The starting design was a nanobody (VHH) that sat against the strands and neighbouring loops of a bacterial 6-carboxy-5,6,7,8-tetrahydropterin synthase, using all three CDRs.

Starting design: QVQLQESGGGLVQAGGSLRLSCKASGIVSSIFLMTWYRQAPGKERELVALITDVGETHTVDSVKGRFTISRDNVQNTVYLEMNNLKPEDTAVYYCNAFIRNSFNDYWGQGTQVTVSS

Target: MYELRVRAWFSAAHNLRQYRGKCEALHGHNYRVEVAVRGKELGAGGMLMDFGDLKAILRDILGNFDHRYLNEVPPFDVQEPSCENIARWISEEVQKRLPPGLKVFEVTVWESEDTASSFLAEP

Backbone model:
Amino acid sequence: MYELRVRAWFSAAHNLRQYRGKCEALHGHNYRVEVAVRGKELGAGGMLMDFGDLKAILRDILGNFDHRYLNEVPPFDVQEPSCENIARWISEEVQKRLPPGLKVFEVTVWESEDTASSFLAEP
Amino acid sequence: QVQLQESGGGLVQAGGSLRLSCKASGIVSSIFLMTWYRQAPGKERELVALITDVGETHTVDSVKGRFTISRDNVQNTVYLEMNNLKPEDTAVYYCNAFIRNSFNDYWGQGTQVTVSS
Repeated sequence: MYELRVRAWFSAAHNLRQYRGKCEALHGHNYRVEVAVRGKELGAGGMLMDFGDLKAILRDILGNFDHRYLNEVPPFDVQEPSCENIARWISEEVQKRLPPGLKVFEVTVWESEDTASSFLAEP
Repeated sequence: QVQLQESGGGLVQAGGSLRLSCKASGIVSSIFLMTWYRQAPGKERELVALITDVGETHTVDSVKGRFTISRDNVQNTVYLEMNNLKPEDTAVYYCNAFIRNSFNDYWGQGTQVTVSS
């Protein structure tokens, strides 16, 4: 079993309206995202996949959110744009774009140096 | 480091207008989000309006149609145009900024808006 990890940043604004009915004073965040992908079999060049290709997939997905007010960007126009929901959505979108035989294992989203949420996909 | 300075507050009669300004200085090229908040006495601070570095804006329902946020990238200044002011708009108005690739935000010291009946 092999694992690849790539990281990228995106910057976005949001608020969590459903939390106790309050318009929390939150705000923009810089988000740091890490995606871990696993597979059993190496392909060309002895790689699971090219790091550049995985990073390009991630950056394309994050480009939908970058510089945006998330509460107006699907799916967060109907879901709360919590770190938990962001991590799960990124995991699902990356999985759709992976070559056969590769699985997203984990997506971690940091909203601060000290706070993060991870989505752990089941094998 | 970013410093924010609000201006344009004051006393105005109900139905009047004010324009608040928030001037950013320091490392301003990395600012991606500017937000206006307000805090009335005895109340929690609340979001009023925000603008991203690409010009996307949001205003809360309570001021929609009356308040407009805009920015001047040359002056590194964000404006809040407040029209048809009501006594309920009386508060200290604060400017906030987030910069890219940092988990920190920055606050101004606030400017008082008082709307008399």

In CDR1, F32 lay against target S11, A12 and H29. CDR2 covered target H67, R68 and Y69, while CDR3 made backbone hydrogen bonds to target N30 and set F103 against target W9 and W110 through E113. Numbering is sequential along each chain, with no antibody scheme, and all swaps were in the nanobody. Every structure and change in binding described here was predicted by computation, and none was observed experimentally.

The first step was V54L/H58I/F103I. V54 had touched target H67, H58 had hydrogen-bonded to target Y69, and F103 had covered the target's W9/W110 patch. Predicted binding was reduced, and the start remained the incumbent, or best design so far. No reliable pose emerged, so the lost hydrogen bond and the lost F103 ring were both only possible causes.

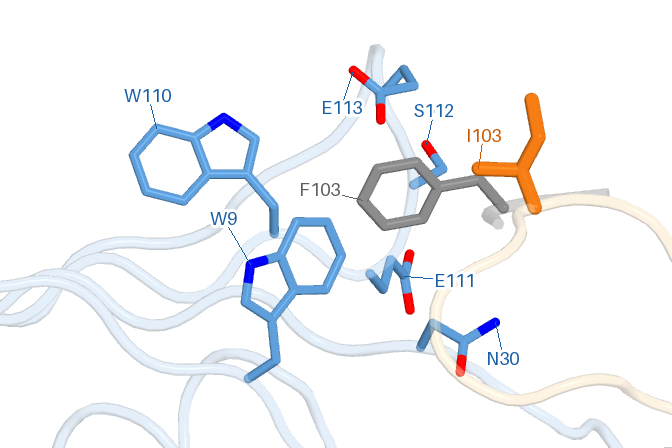
F103I, with the old side chain in gray, the new one in orange, and target residues including W9, W110 and E113 in blue. In every panel, a dashed line is a polar contact in that particular model; some don't hold up in repeat predictions, and the text doesn't count them.

Next, L33W/F103R enlarged a leucine resting on target A13 and G28 and put a charge in place of the ring beside target W9. The pair scored below the start and was dropped. The model could not place it with confidence; crowding at 33 or a partly buried charge at 103 may have been responsible.

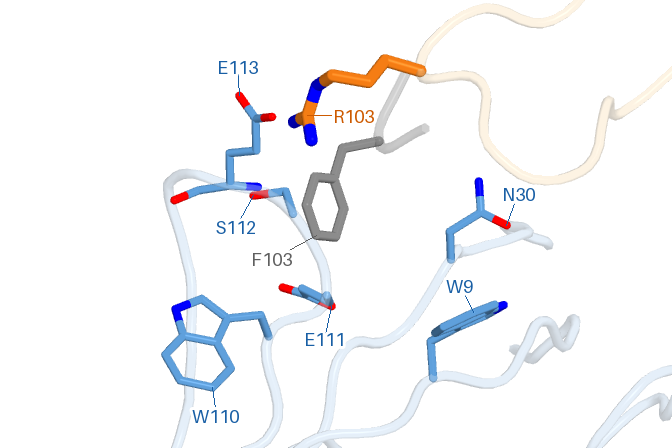
F103R beside target W9, N30 and W110 through E113.

S30R/S102T changed a CDR1 serine with no steady contact and a CDR3 serine whose backbone bonded to target N30. Predicted binding improved, making this the incumbent. R30 found no steady partner, and T102 kept the same bond. The contacts did not explain the gain, although a branched threonine might favor an extended backbone.

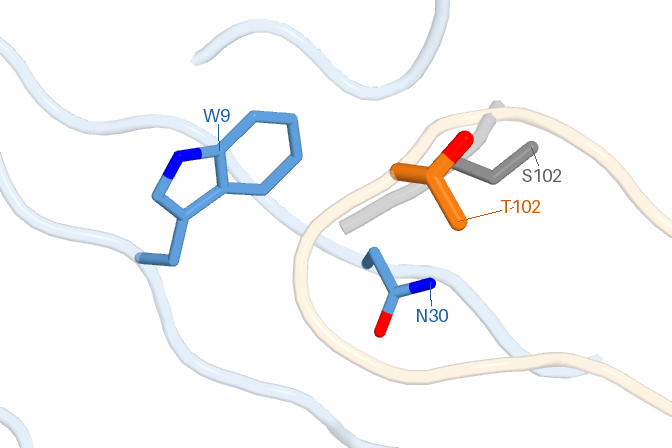
S102T beside target W9 and N30.

I99R/N101G/T102S followed in CDR3, where I99 and T102 had bonded through their backbones to target N30 and N101 had leaned on target W9. Predicted binding was essentially unchanged, and the incumbent stayed. G101 and S102 made backbone bonds to target N30, which R99 only grazed. F103 lost target W9, W110 and E111, perhaps offset by F32 reaching target A13 and H67 and by H58 bonding to target E72.

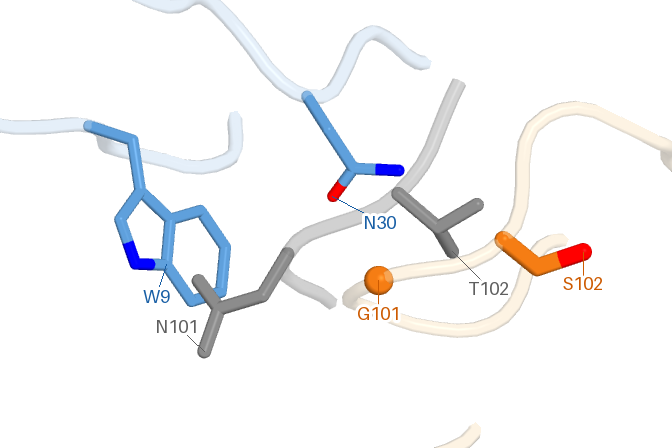
N101G/T102S beside target W9 and N30.

In D53L/F98Y/N101S, the outgoing D53 had hydrogen-bonded to target H67, while F98 had rested on target G28 and N101 on target W9. The step was predicted to weaken binding and was discarded. Its pose was uncertain. A leucine side chain cannot make the aspartate's hydrogen bond, a plausible cost that could not be separated from the other swaps.

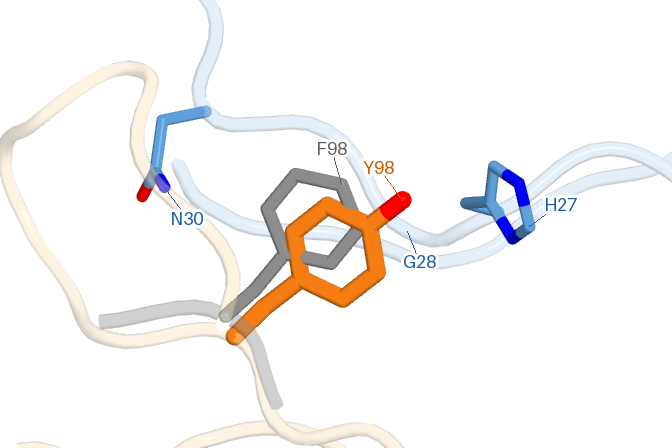
F98Y near target H27, G28 and N30.

L33E/F98L/F103L altered hydrophobic residues that had touched target A13, G28 and the W9/W110 patch, respectively. It scored far below the incumbent and was set aside, without a dependable pose. Putting a carboxylate against an alanine while removing two rings probably sacrificed nonpolar packing.

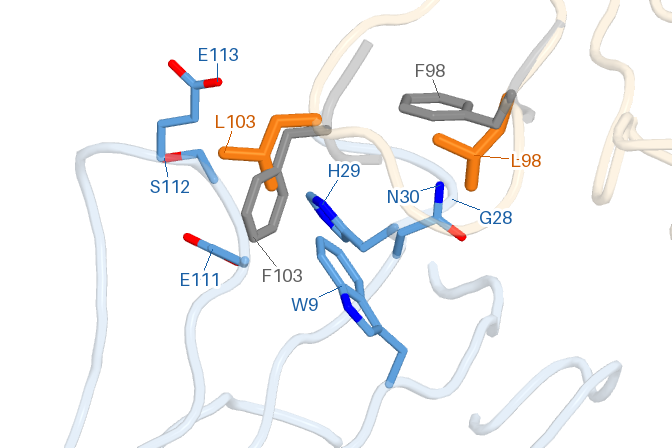
F103L/F98L laid onto the earlier design's pose, with target W9, G28, H29 and N30.

Then came E56M/F98T/N101T. E56 had formed a salt bridge with target R68 and a hydrogen bond to the backbone of target Y69; F98 and N101 had touched target G28 and W9. Predicted binding was reduced, so none was kept. M56 lay against target R68, Y69, E72 and V73, but T98 had no steady contact, T101 only brushed target N30, and F103 lost target W9 and W110. The methionine's packing apparently did not repay the combined losses.

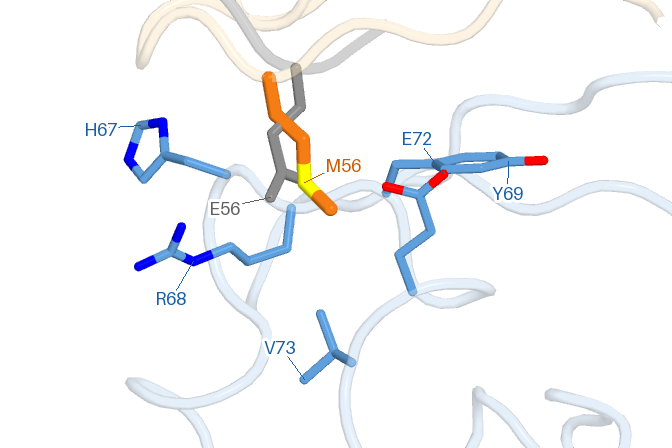
E56M among target R68, Y69, E72 and V73.

L50R/D53Q replaced a CDR2 leucine lying on target A13 and Y69, along with the aspartate bonded to target H67. It was predicted to weaken binding greatly and went no further. No clear pose was found. Arginine may have been too long and too charged for the leucine's place, though the glutamine could also have contributed.

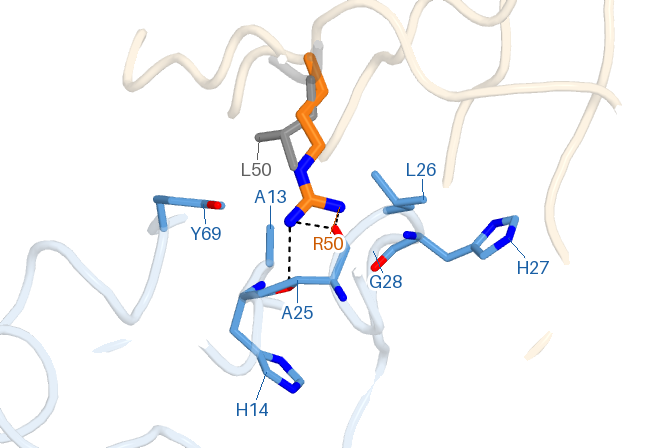
L50R near target A13, L26, H27 and Y69.

F98I/R100E removed the ring on target G28 and reversed the charge of a residue lying against target S11 and H67. It scored above the incumbent and replaced it. E100 hydrogen-bonded to target H67, while I98 only skimmed target G28 and N30. The pose shifted: R30 and F32 reached target H67, F32 took over target A13 from L33, L50 left target Y69, and T52 lost its bond to the target H67 backbone. A carboxylate suits a histidine partner, but either swap or the shift could have supplied the gain.

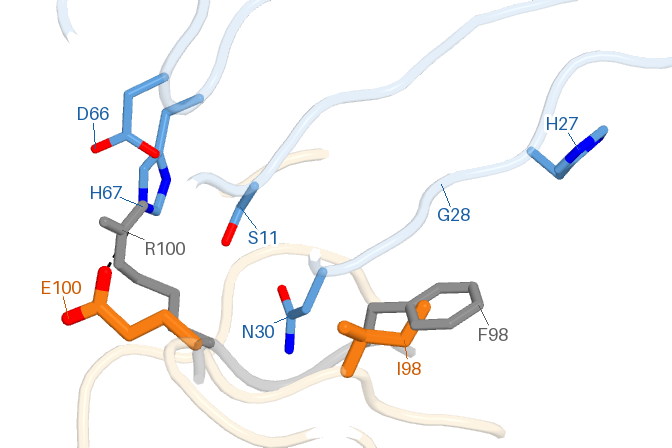
R100E/F98I with target S11, G28, N30 and H67.

L50I/D53E made conservative changes to L50, by then resting on target L26, and to D53, still bonded to target H67. Predicted binding was reduced, and the incumbent stood. Both new residues kept those contacts, and E56 even gained a bond to the backbone of target Y69, so the contacts left this result unexplained.

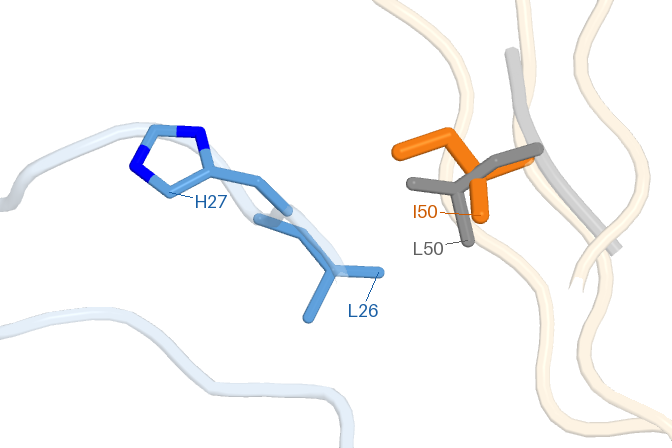
L50I beside target L26 and H27.

The next step was E56G/I98Q/N101Y. E56 had come to sit near the like charge of target E72, I98 had lightly touched target G28 and N30, and N101 had rested on target W9. The set was predicted to strengthen binding and was carried forward. Y101 packed against target W9, F10 and D66, hydrogen-bonded to that aspartate, and made a backbone bond to target N30. G56 and Q98 made only glancing contacts, and F32 traded target A13 for H29. Tyrosine's ring and hydroxyl plausibly suited this aromatic and acidic patch, and relief of repulsion at 56 may also have helped.

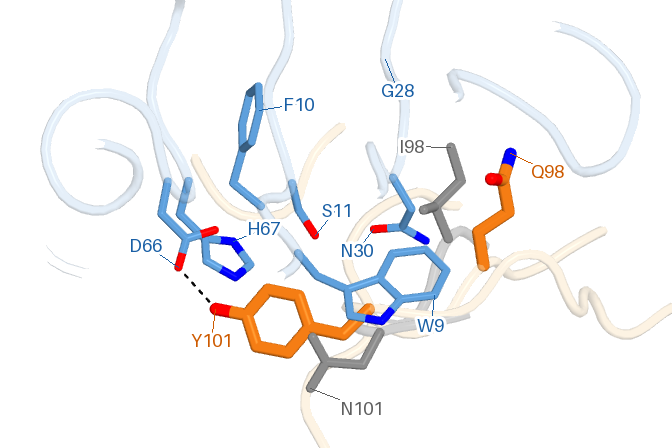
N101Y/I98Q with target W9, F10, N30 and D66.

Q98S/F103L shortened a glutamine that scarcely reached target N30 and replaced the ring lying on target W9, R32, W110, S112 and E113. Predicted binding was sharply reduced, and the pair was rejected. The pose was unresolved, but F103 had far more contact to lose, making its swap the likelier cause.

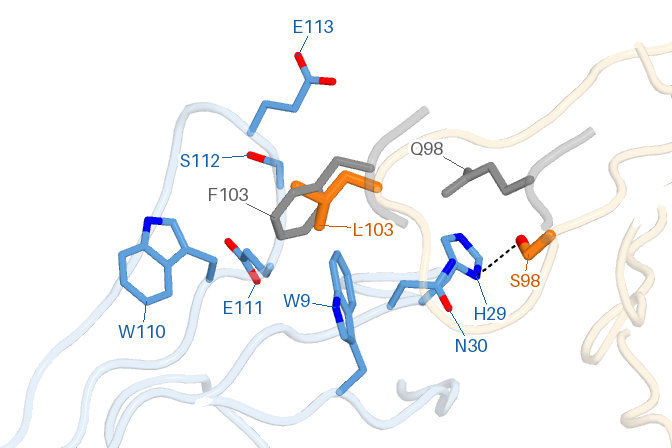
F103L/Q98S near target W9, N30, W110 and E113.

In F32L/G56A/T102A, the old F32 had spanned target S11, A12, G28, H29 and H67, G56 had grazed target L26, and the T102 backbone had bonded to target N30. The variant scored far below the incumbent, which was retained. It had no trustworthy pose. Leucine may have failed to fill the ring's place, although either alanine could have altered its loop's shape.

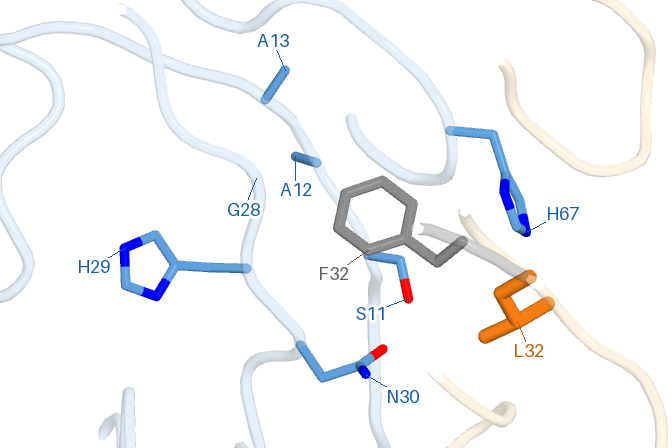
F32L among target S11, A12, G28, H29 and H67.

L33I/I99L/N104L involved a residue on target G28, one with a backbone bond to target N30, and one without a steady partner. Predicted binding improved, and this became the incumbent. I33 and L99 kept the same contacts, and L104 gained none. Any benefit may have come from loop shape or internal packing, since the contacts offered no explanation.

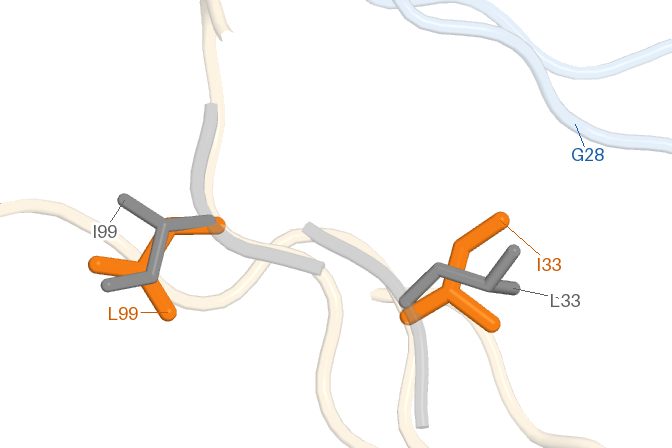
L33I/I99L with target G28.

D53N/L99Q/F103W changed the aspartate bonded to target H67, the leucine whose backbone held target N30, and the ring on the target's W9/W110 patch. It was predicted to weaken binding greatly and was not adopted. Q99 kept the backbone bond and W103 spread onto target N30 and E111. N53, however, hardly reached target H67, which also lost R30 while gaining Y101. The missing hydrogen bond was a plausible cause, though tryptophan's extra bulk may also have fitted poorly.

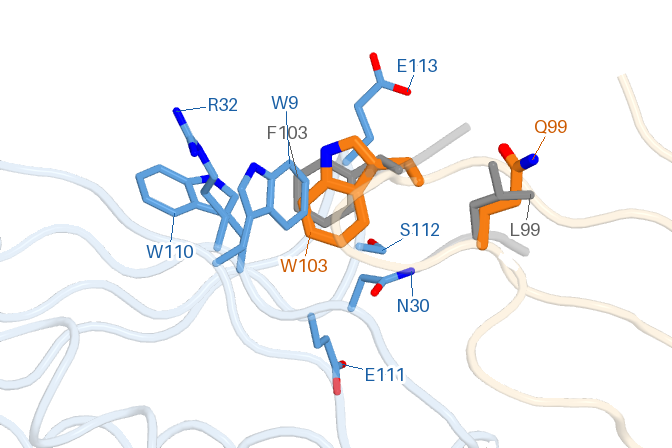
F103W/L99Q with target W9, N30, R32 and W110.

F32I/G56K/L99F exchanged the ring on target S11, A12, G28 and H29, the glycine near target L26, and the leucine backbone-bonded to target N30. Predicted binding was much reduced, leaving the incumbent in place. The model settled on no pose. As with F32L, an aliphatic side chain may have been a poor substitute for the flat ring, but added bulk at 56 and 99 clouded that reading.

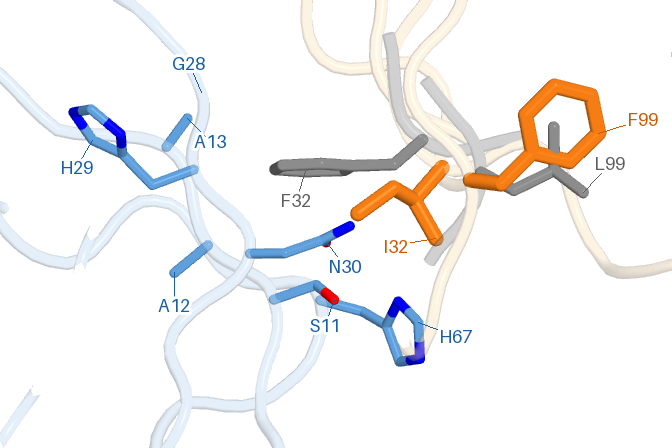
F32I/L99F near target S11, A12, H29 and N30.

D53S/F103V shortened both the hydrogen-bond partner of target H67 and the residue covering target W9, R32, W110, S112 and E113. It scored far below the incumbent and was dropped. No convincing pose remained, and the smaller side chains presumably fell short of one or both patches.

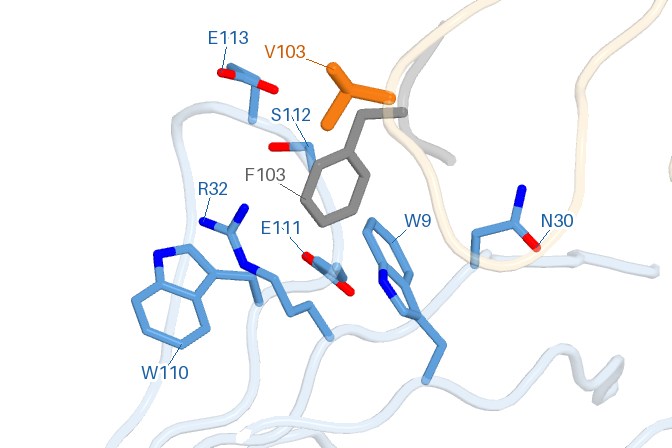
F103V laid onto the earlier design's pose, with target W9, R32, W110 and E113.

The best design overall was the one produced by L33I/I99L/N104L, carrying S30R/L33I/E56G/F98Q/I99L/R100E/N101Y/S102T/N104L relative to the start. It scored far above the starting design, with moderate confidence in its predicted interface.

Final design: QVQLQESGGGLVQAGGSLRLSCKASGIVSRIFIMTWYRQAPGKERELVALITDVGGTHTVDSVKGRFTISRDNVQNTVYLEMNNLKPEDTAVYYCNAQLEYTFLDYWGQGTQVTVSS

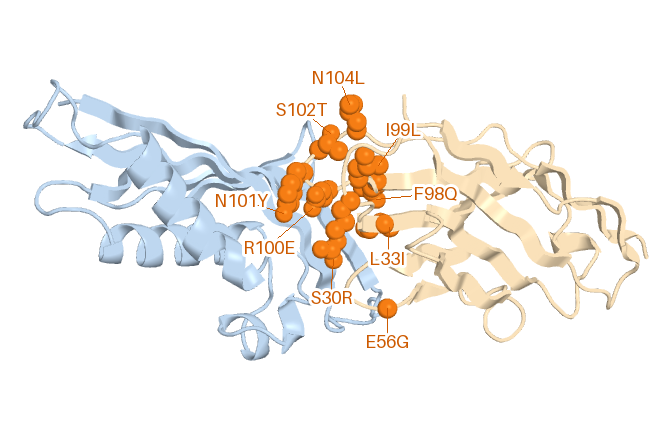
The final complex, with the target in pale blue, the nanobody in pale orange, and side chains that differ from the start as orange spheres.

For this target, the predictions favored aromatic side chains at the main packing sites: F32 on target S11, A12, G28 and H29, Y101 on target W9, F10 and D66, and F103 on target W9, R32, W110, S112 and E113. They favored the acidic hydrogen-bond partners D53 and E100 around target H67, flanked by R30 and V54, and a CDR3 backbone that bonded to target N30 from positions 99, 101 and 102. Medium-sized aliphatic residues suited 33 and 50, glycine served at 56 once the pose had shifted, and 98 did not need a ring.

The predictions argued against charge at 33 or 50 and against replacing F32, D53 or F103. Every step that changed one of those three reduced predicted binding, even when the substitute was chemically similar, although no swap was ever tested alone.